# Nanobody design review: a bacterial cytoplasmic protein

The target was a cytoplasmic protein from bacteria, or possibly one domain of it.

Target sequence: MAEPTNGEIRMDAANLYREESYTDLKAGTLRKLVPVKPDGTDDPARAPVFSVATQVMTPAGILPLSGEVAGAKTLEEAVAGFSAAIKQALADLREEMEAVQRERASQIVVPGRNTPPPPPDLLMR

Starting nanobody: QLQLVESGGGLVQAGGSMRLSCAASRNIRGMTVGWHRQAPGKQRELVAKISRSLTTYADSVKGRFTISRDNTKNTVYLQMNSLKVEDTAVYYCAAAGAFFGPQYWGQGTQVTVSS

Predicted structure:
Amino acid sequence: MAEPTNGEIRMDAANLYREESYTDLKAGTLRKLVPVKPDGTDDPARAPVFSVATQVMTPAGILPLSGEVAGAKTLEEAVAGFSAAIKQALADLREEMEAVQRERASQIVVPGRNTPPPPPDLLMR
Amino acid sequence: QLQLVESGGGLVQAGGSMRLSCAASRNIRGMTVGWHRQAPGKQRELVAKISRSLTTYADSVKGRFTISRDNTKNTVYLQMNSLKVEDTAVYYCAAAGAFFGPQYWGQGTQVTVSS
């Protein structure tokens, strides 16, 4: 999700990754995020990360699902961990849905919008 | 509901080090957790954030601060080295879900760096 800065969306040159994408044309996509310096060379100070992406059918329709592959350092490890990463992402999604439903059902009156300092950008994102 | 409690703040000499902790009341392994700070008279700013393993730092703290997480303790840490007077602020822990983005904030912990 892009975050505007001073009303515009900018690329953070200090937080660049080379993204490599792999798919079996069936289960989904594996992405390897390789940290790079602004000149495009590898940044060994930051560890690479693998993520998975797929689509799942829900009662509300087809939903994109993504998550990180825990502990994977090679593509082979990421392929082996694909199923577990999907299961974890589904569990995270369910937990978030339950938390959202619980918060709406509780209908908590925010005690004075002047309570100690959560920032004004509450909840609605 | 999720409660976040910061600890580890206090007074430190410039050039010193300090570690902040953010303890969560439940499992946060699927959440992105961040440290924000607000100096007197300034707007709150992101300092560092961590997903399961991806980290992001504000330019002003790169190379000096390290964010990490221990999911067995539901805790996120901010190691602050080479502290400067301009790092003086109230530091807030914040957590957001990966999908729907509810945000949760702690009460903050004061960090004061003296020269």

Every structure and outcome here was computed rather than measured, with each mutation's effect inferred from the predicted interface.

## The binder's CDR2 and CDR3 loops

Step 1 combined Arg52Leu + Gly101Asp, in the binder's CDR2 and CDR3 (numbering is sequential along each chain). The starting nanobody could not be placed reliably on the target, so neither original residue had assignable contacts. The variant was predicted to bind worse and was also unplaced. Both mutations made the binder more negative, but their effects could not be separated.

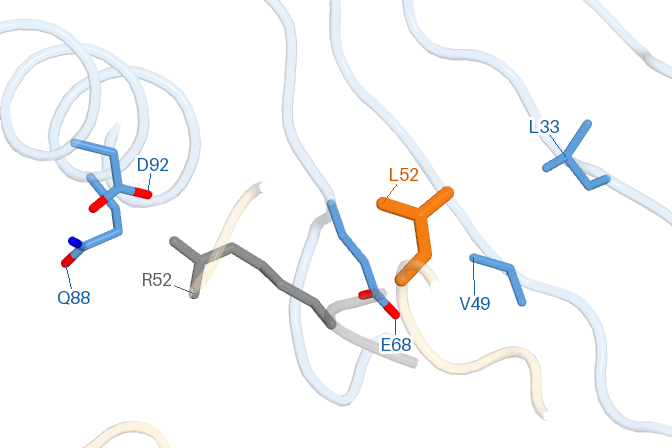
Arg52Leu near target Val49, Glu68 and Asp92, with the old side chain in gray, the new one in orange and target residues in blue. Dashes in these pictures mark polar contacts in a single prediction; a bond that most other predictions lack is treated as absent in the text.

Step 2 tried Ser53Ile + Phe99Pro in the same loops, again with no known partners for the old residues. The modelled interface deteriorated, and its geometry stayed uncertain. Losing a hydroxyl in CDR2 or constraining the CDR3 backbone could each have contributed.

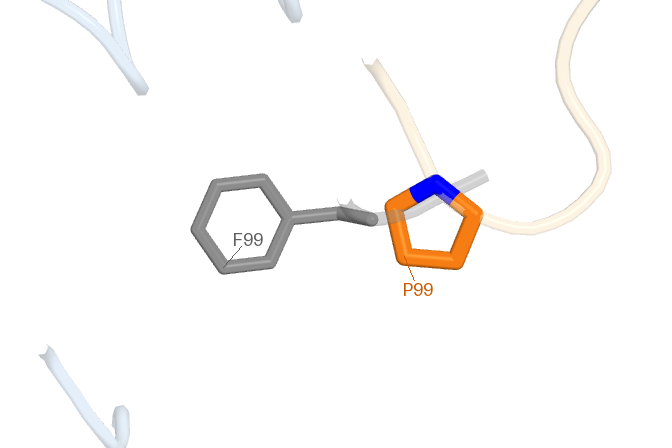
Phe99Pro, with the old binder laid onto the new pose and no target residue near enough to draw.

Step 3 made Leu54Phe + Gly101Gln, enlarging two residues whose contacts were undefined. Predicted binding was worse than for the starting nanobody. No dependable pose emerged to show which mutation was responsible.

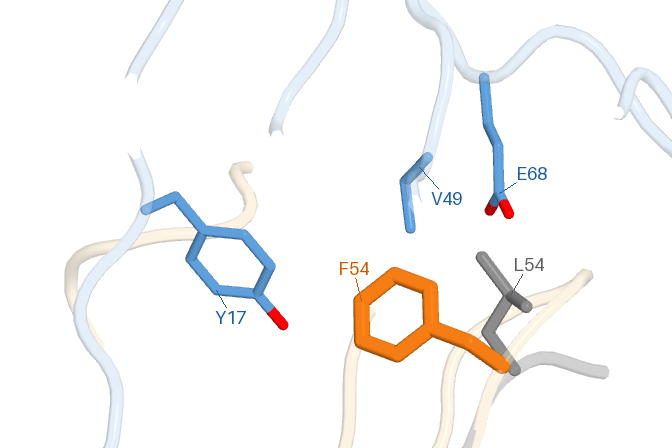
Leu54Phe near target Tyr17, Val49 and Glu68, with the old binder laid onto the new pose.

Step 4 changed the same leucine alone, with Leu54Lys. This variant was also expected to bind worse, and it found no settled position. The site may prefer a nonpolar side chain to a charged one, though there were no contacts to confirm it.

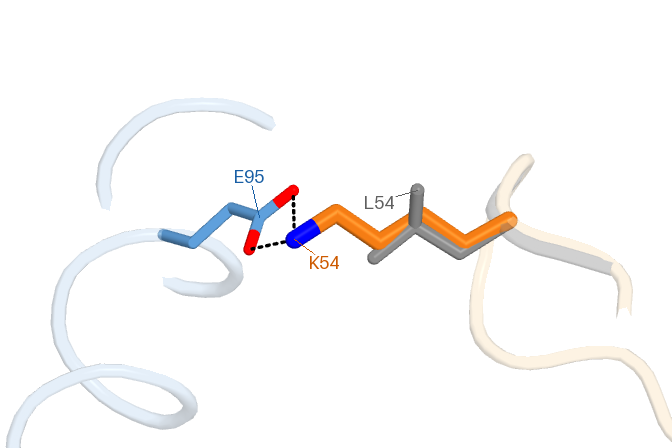
Leu54Lys near target Glu95, with the old binder superimposed on the new pose.

Step 5, Ser53Asn, replaced a serine with no established partner by a somewhat larger polar residue. The prediction hardly moved and the placement remained uncertain, so the starting nanobody was still the current lead.

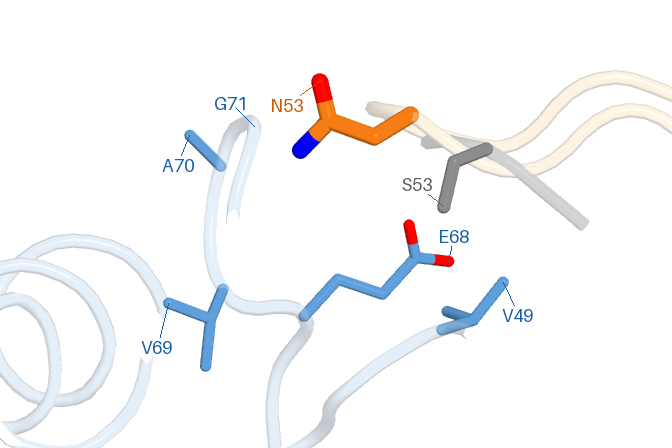
Ser53Asn beside target Val49, Glu68, Val69 and Ala70.

Step 6, Phe99Leu, exchanged a CDR3 aromatic ring, its contacts likewise unknown, for a smaller branched side chain. The modelled interface improved, and this variant became the current lead. The nanobody now had a defined pose, in which its Leu99 lay against target Pro64 and made a backbone hydrogen bond to target Glu96. Leucine probably fitted this surface more easily than the ring while keeping its hydrophobic character.

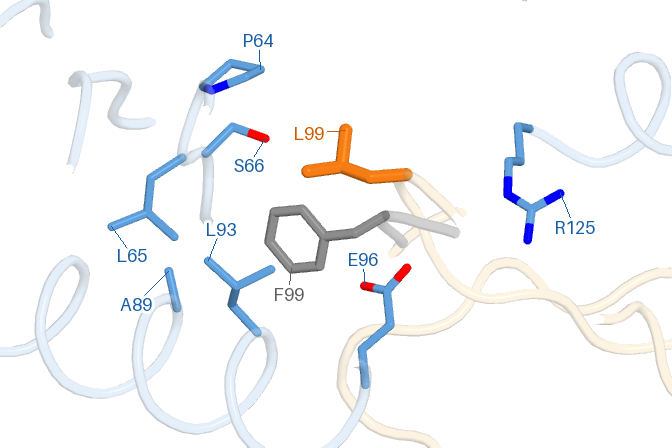
Phe99Leu among target Pro64, Leu65, Leu93 and Glu96.

## Around the target's Asp92 and Glu68

Step 7 made Arg29Lys in CDR1, where the arginine rested against Gln88 and Asp92 on a target helix. Predicted binding became far worse, and the binder could no longer be placed reliably. Lysine kept the positive charge, which suggested that arginine's reach or its broad, flat guanidinium group mattered too.

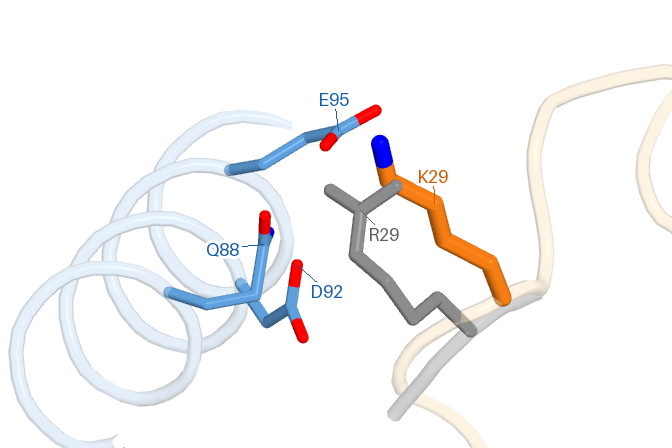
Arg29Lys beside target Gln88, Asp92 and Glu95.

Step 8, Ser53Arg, altered a CDR2 serine that hydrogen-bonded through both backbone and side chain to Glu68, on a target strand. The modelled interface deteriorated sharply and lost its defined pose. Although arginine complements glutamate in charge, it was probably too long to reproduce the serine's close bonding arrangement.

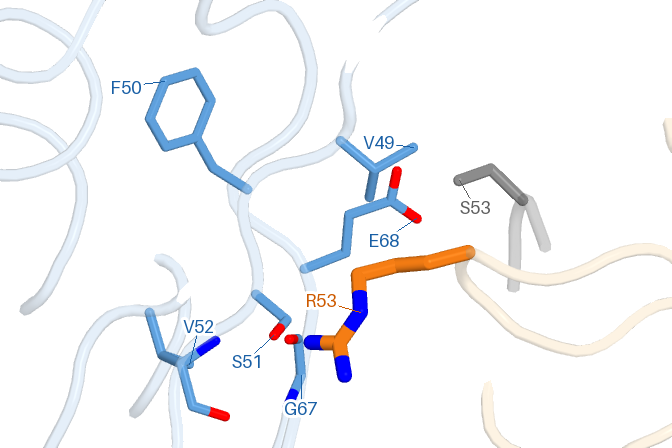
Ser53Arg near target Val49, Gly67 and Glu68, with the variant laid onto the earlier pose.

Step 9 paired Arg52Phe + Pro102Leu. Binder Arg52 lay over target Gly67 and Glu68 and formed a salt bridge with target Asp92, while binder Pro102 only grazed target Glu103 and Arg125. The pair was predicted to bind better, and both mutations were carried forward.

The pose shifted. Phe52 kept the contact with target Gly67 and Glu68, Leu102 settled against target Val100 and Glu103, and binder Leu99 also reached target Leu63. In this design, binder Arg29 supplied a salt bridge to Asp92. A flat ring may suit the backbone exposed at a glycine, and leucine offered more nonpolar surface to the helix, but neither mutation could be credited alone.

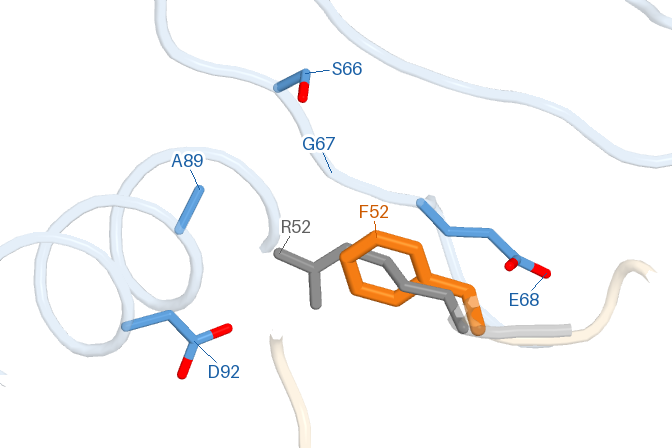
Arg52Phe near target Ser66, Gly67, Glu68 and Asp92.

Step 10 introduced Arg29Leu at the arginine that now touched target Gln88 and paired with target Asp92. The result was a large deterioration of the modelled interface. Leucine still contacted Gln88 but could not form the salt bridge, and a new contact between binder Ser53 and target Val49 did not compensate. Taken with the lysine result, this implied that the position needed both arginine's charge and its shape.

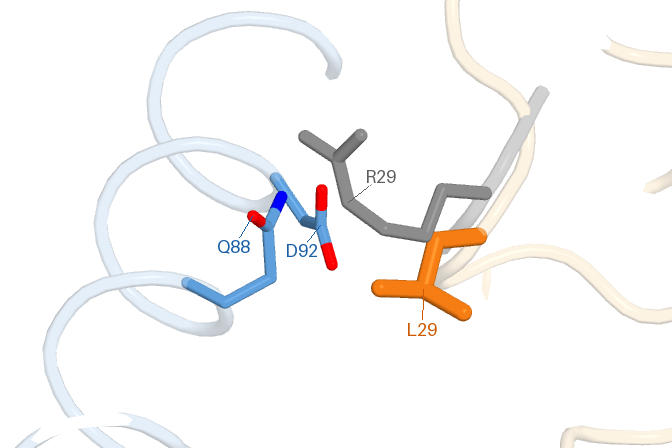
Arg29Leu facing target Gln88 and Asp92.

## CDR3 and CDR1 along the target's helix and tail

Step 11, Leu99Asp, changed the residue that sat against target Leu63 and Pro64 and bonded through its backbone to target Glu96. The variant was predicted to bind worse than the current lead. Asp99 held no consistent contact, the pose moved, and binder Phe100 lost its hydrogen bond and packing with Glu96, although binder Asn27 gained a hydrogen bond to target Asp92. A carboxylate was probably a poor match for a nonpolar patch bordered by a glutamate.

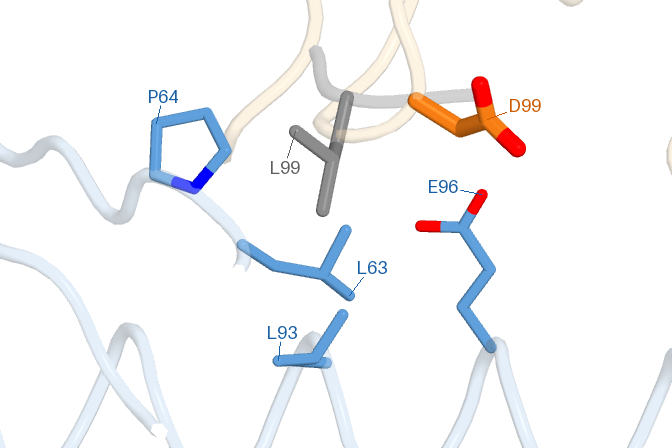
Leu99Asp among target Leu63, Pro64, Leu93 and Glu96.

Step 12 made Gln103Leu in CDR3, where the glutamine contacted Pro119 in the target's C-terminal tail. Predicted binding stayed about level, and the mutation was not kept. The leucine only brushed target Leu122, apparently trading one peripheral contact for another.

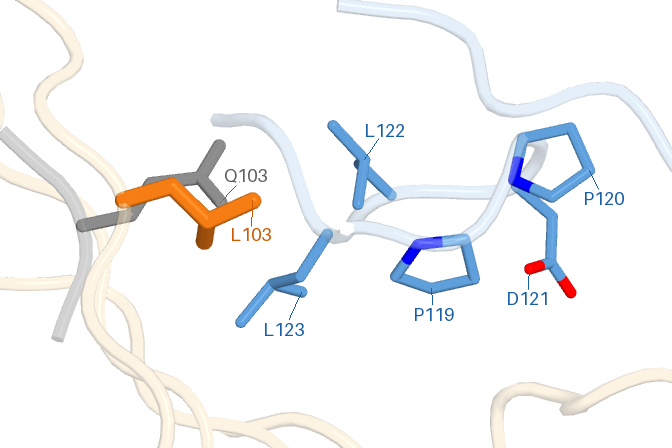
Gln103Leu beside the target stretch from Pro119 to Leu123.

Step 13, Gly30Gln, added a side chain at a CDR1 position that had only marginal contact with target Asp92. The modelled interface improved, making this the current lead. Gln30 lay against Asp92 and hydrogen-bonded both to it and to the backbone of target Ser66. Its length and amide group seemed to let it bridge the target's helix and strand.

Other contacts changed with it. Binder Arg26 met target Ala99 and no longer sat close to the like-charged target Arg102, while binder Asn27 gained contacts with target Asp92 and Glu95. In exchange, binder Phe100 lost its backbone bond to target Glu96, and binder Leu102 loosened from target Val100.

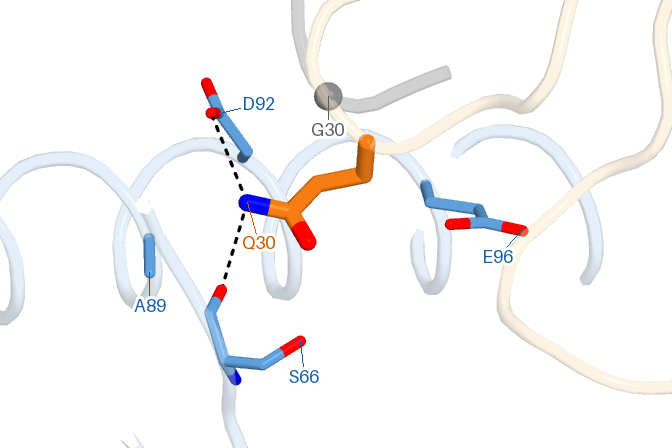
Gly30Gln among target Ser66, Ala89, Asp92 and Glu96.

Step 14 tested Leu102Met, at a leucine that by then only skimmed target Val100 and Glu103. There was no appreciable change in predicted binding, so leucine stayed. Methionine made similarly faint contact with target Glu103 and Gln107, while binder Tyr104 gained packing and a hydrogen bond with Glu103. This edge of the interface appeared to accept either hydrophobic side chain.

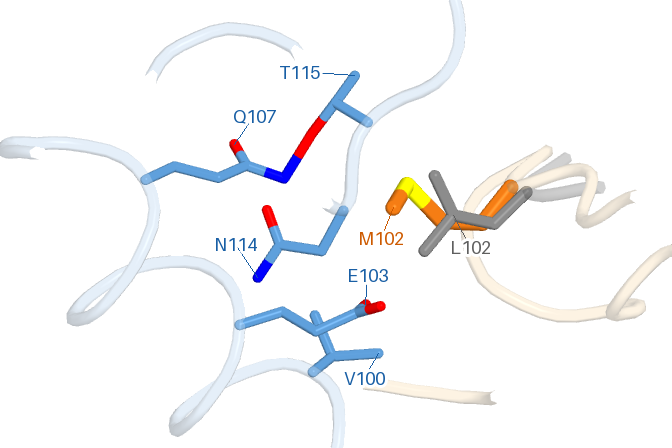
Leu102Met near target Val100, Glu103 and Gln107.

## The CDR2 face and the target's helix surface

Step 15, Ser53Thr, added a methyl group to the serine whose backbone and hydroxyl both bonded to target Glu68. The variant was predicted to bind far worse. Threonine still touched Glu68 but made neither hydrogen bond, so its branch probably disturbed the local geometry. Asparagine, which is polar and lacks that branch next to the backbone, had been neutral here, though only in a design with no reliable pose to lose.

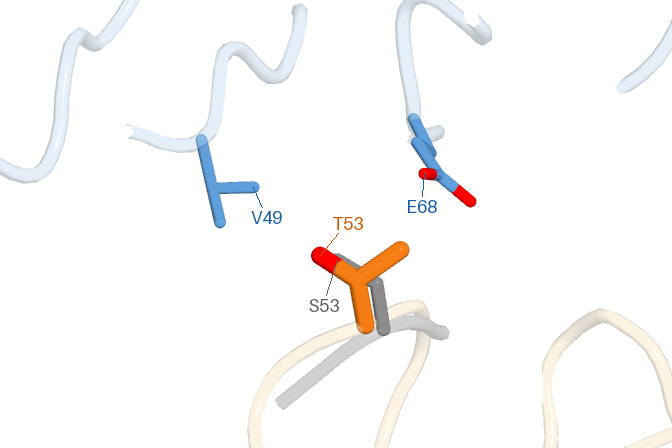
Ser53Thr beside target Val49 and Glu68.

Step 16 made Phe100Tyr in CDR3, where the ring leaned on target Val100 and Arg104. The modelled interface was essentially unchanged, and phenylalanine was retained. Tyrosine kept the Val100 contact but not the one with Arg104. Its hydroxyl found no target partner, suggesting that the ring did the useful work.

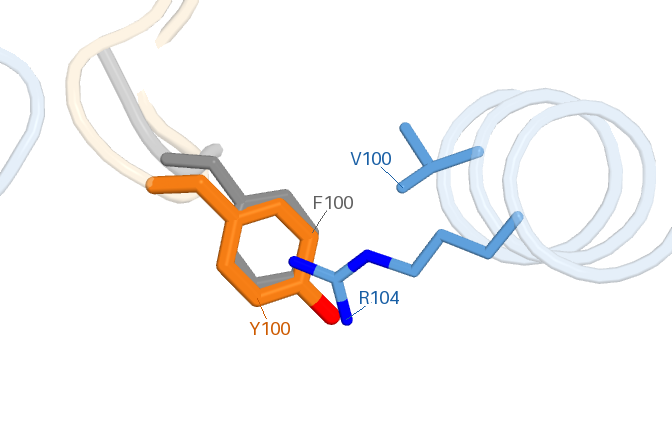
Phe100Tyr beside target Val100 and Arg104.

Step 17, Asn27Trp, replaced a CDR1 residue that hydrogen-bonded to target Asp92 and Glu95 and also rested against the latter. Predicted binding was comparable, leaving the current lead in place. Tryptophan lay along target Glu95 and Glu96 without those bonds. Binder Phe100 and Leu102 recovered the contacts lost in step 13, but others disappeared, including the bond from binder Gln30 to target Ser66. The gains and losses may have cancelled out.

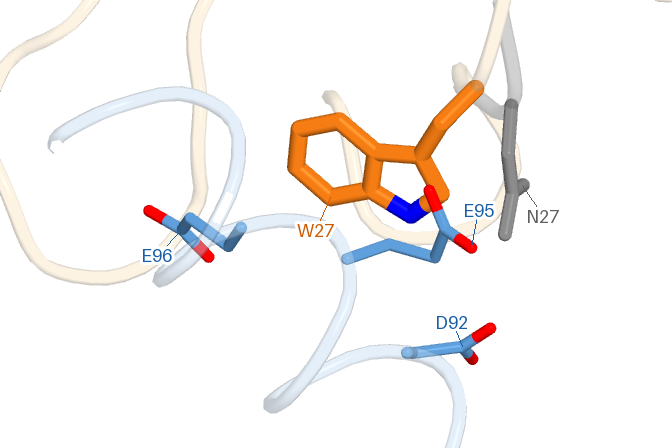
Asn27Trp near target Asp92, Glu95 and Glu96.

Step 18, Thr55Ser, removed a methyl group from a CDR2 residue whose backbone hydrogen-bonded to target Asn15. The modelled interface improved, and the mutation was kept. Serine made the same bond, so its own contacts did not explain the gain. Elsewhere, binder Gln30 gained packing with target Ala89 and Leu93, as did the binder's framework His36 with target Leu123. Binder Asn27 and Leu54 lost packing with target Glu95 and Leu33, respectively. The smaller residue may have let the nanobody seat a little differently.

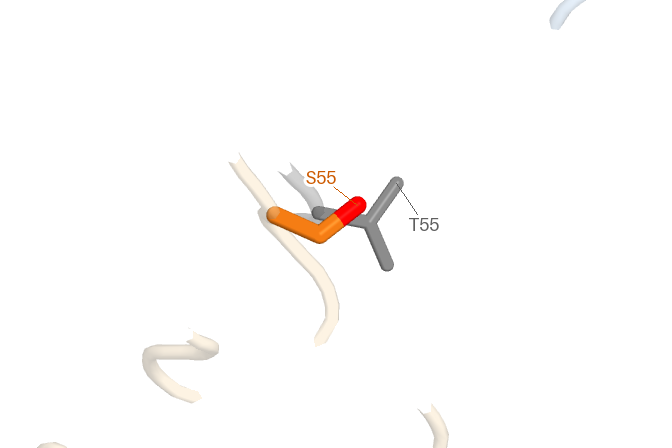
Thr55Ser, with no target residue close enough to be drawn.

## The whole interface

The best design came from step 18 and carried Gly30Gln + Arg52Phe + Thr55Ser + Phe99Leu + Pro102Leu. It was predicted to bind far better than the starting nanobody, with a confidently modelled interface.

Final nanobody: QLQLVESGGGLVQAGGSMRLSCAASRNIRQMTVGWHRQAPGKQRELVAKISFSLSTYADSVKGRFTISRDNTKNTVYLQMNSLKVEDTAVYYCAAAGALFGLQYWGQGTQVTVSS

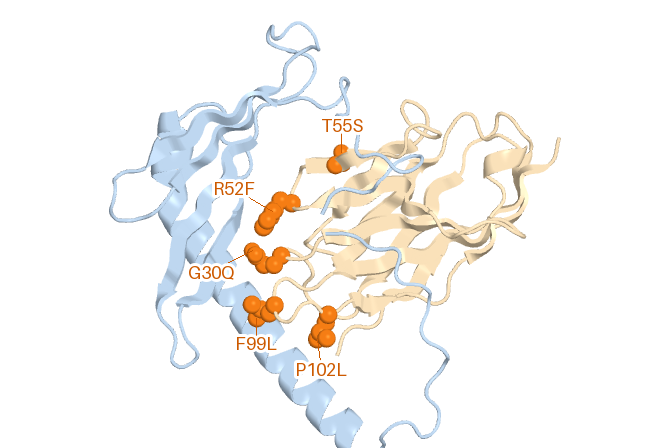
The final complex, with the target in pale blue, the binder in pale orange and the side chains that differ from the start as orange spheres.

Around target Asp92, the predictions favored long polar side chains in CDR1: arginine at binder position 29 for the salt bridge, and glutamine at 30 to link helix and strand. Further along the helix, they favored hydrophobic CDR3 residues. Binder Leu99 ended up against target Leu93, Glu96 and Met97, while an aromatic ring at 100 and leucine at 102 covered target Val100.

At the target's Gly67 and Glu68, the favored CDR2 had serine at 53 for close hydrogen bonding and phenylalanine at 52, although the latter was only tested together with Leu102. Nearby, binder Leu54 met target Tyr17 and Val49, and serine was preferred to threonine at 55. The binder's framework residues His36, Arg44 and Trp105 contacted the target's tail, but their importance went untested.

The predictions argued most strongly against lysine or leucine at binder position 29 and arginine or threonine at 53, even though two of those mutations looked conservative. They also disfavored aspartate at 99 and lysine at 54, both of which put a charge where a leucine served. Positions 27, 100, 102 and 103 tolerated the single mutations tried, with no predicted gain.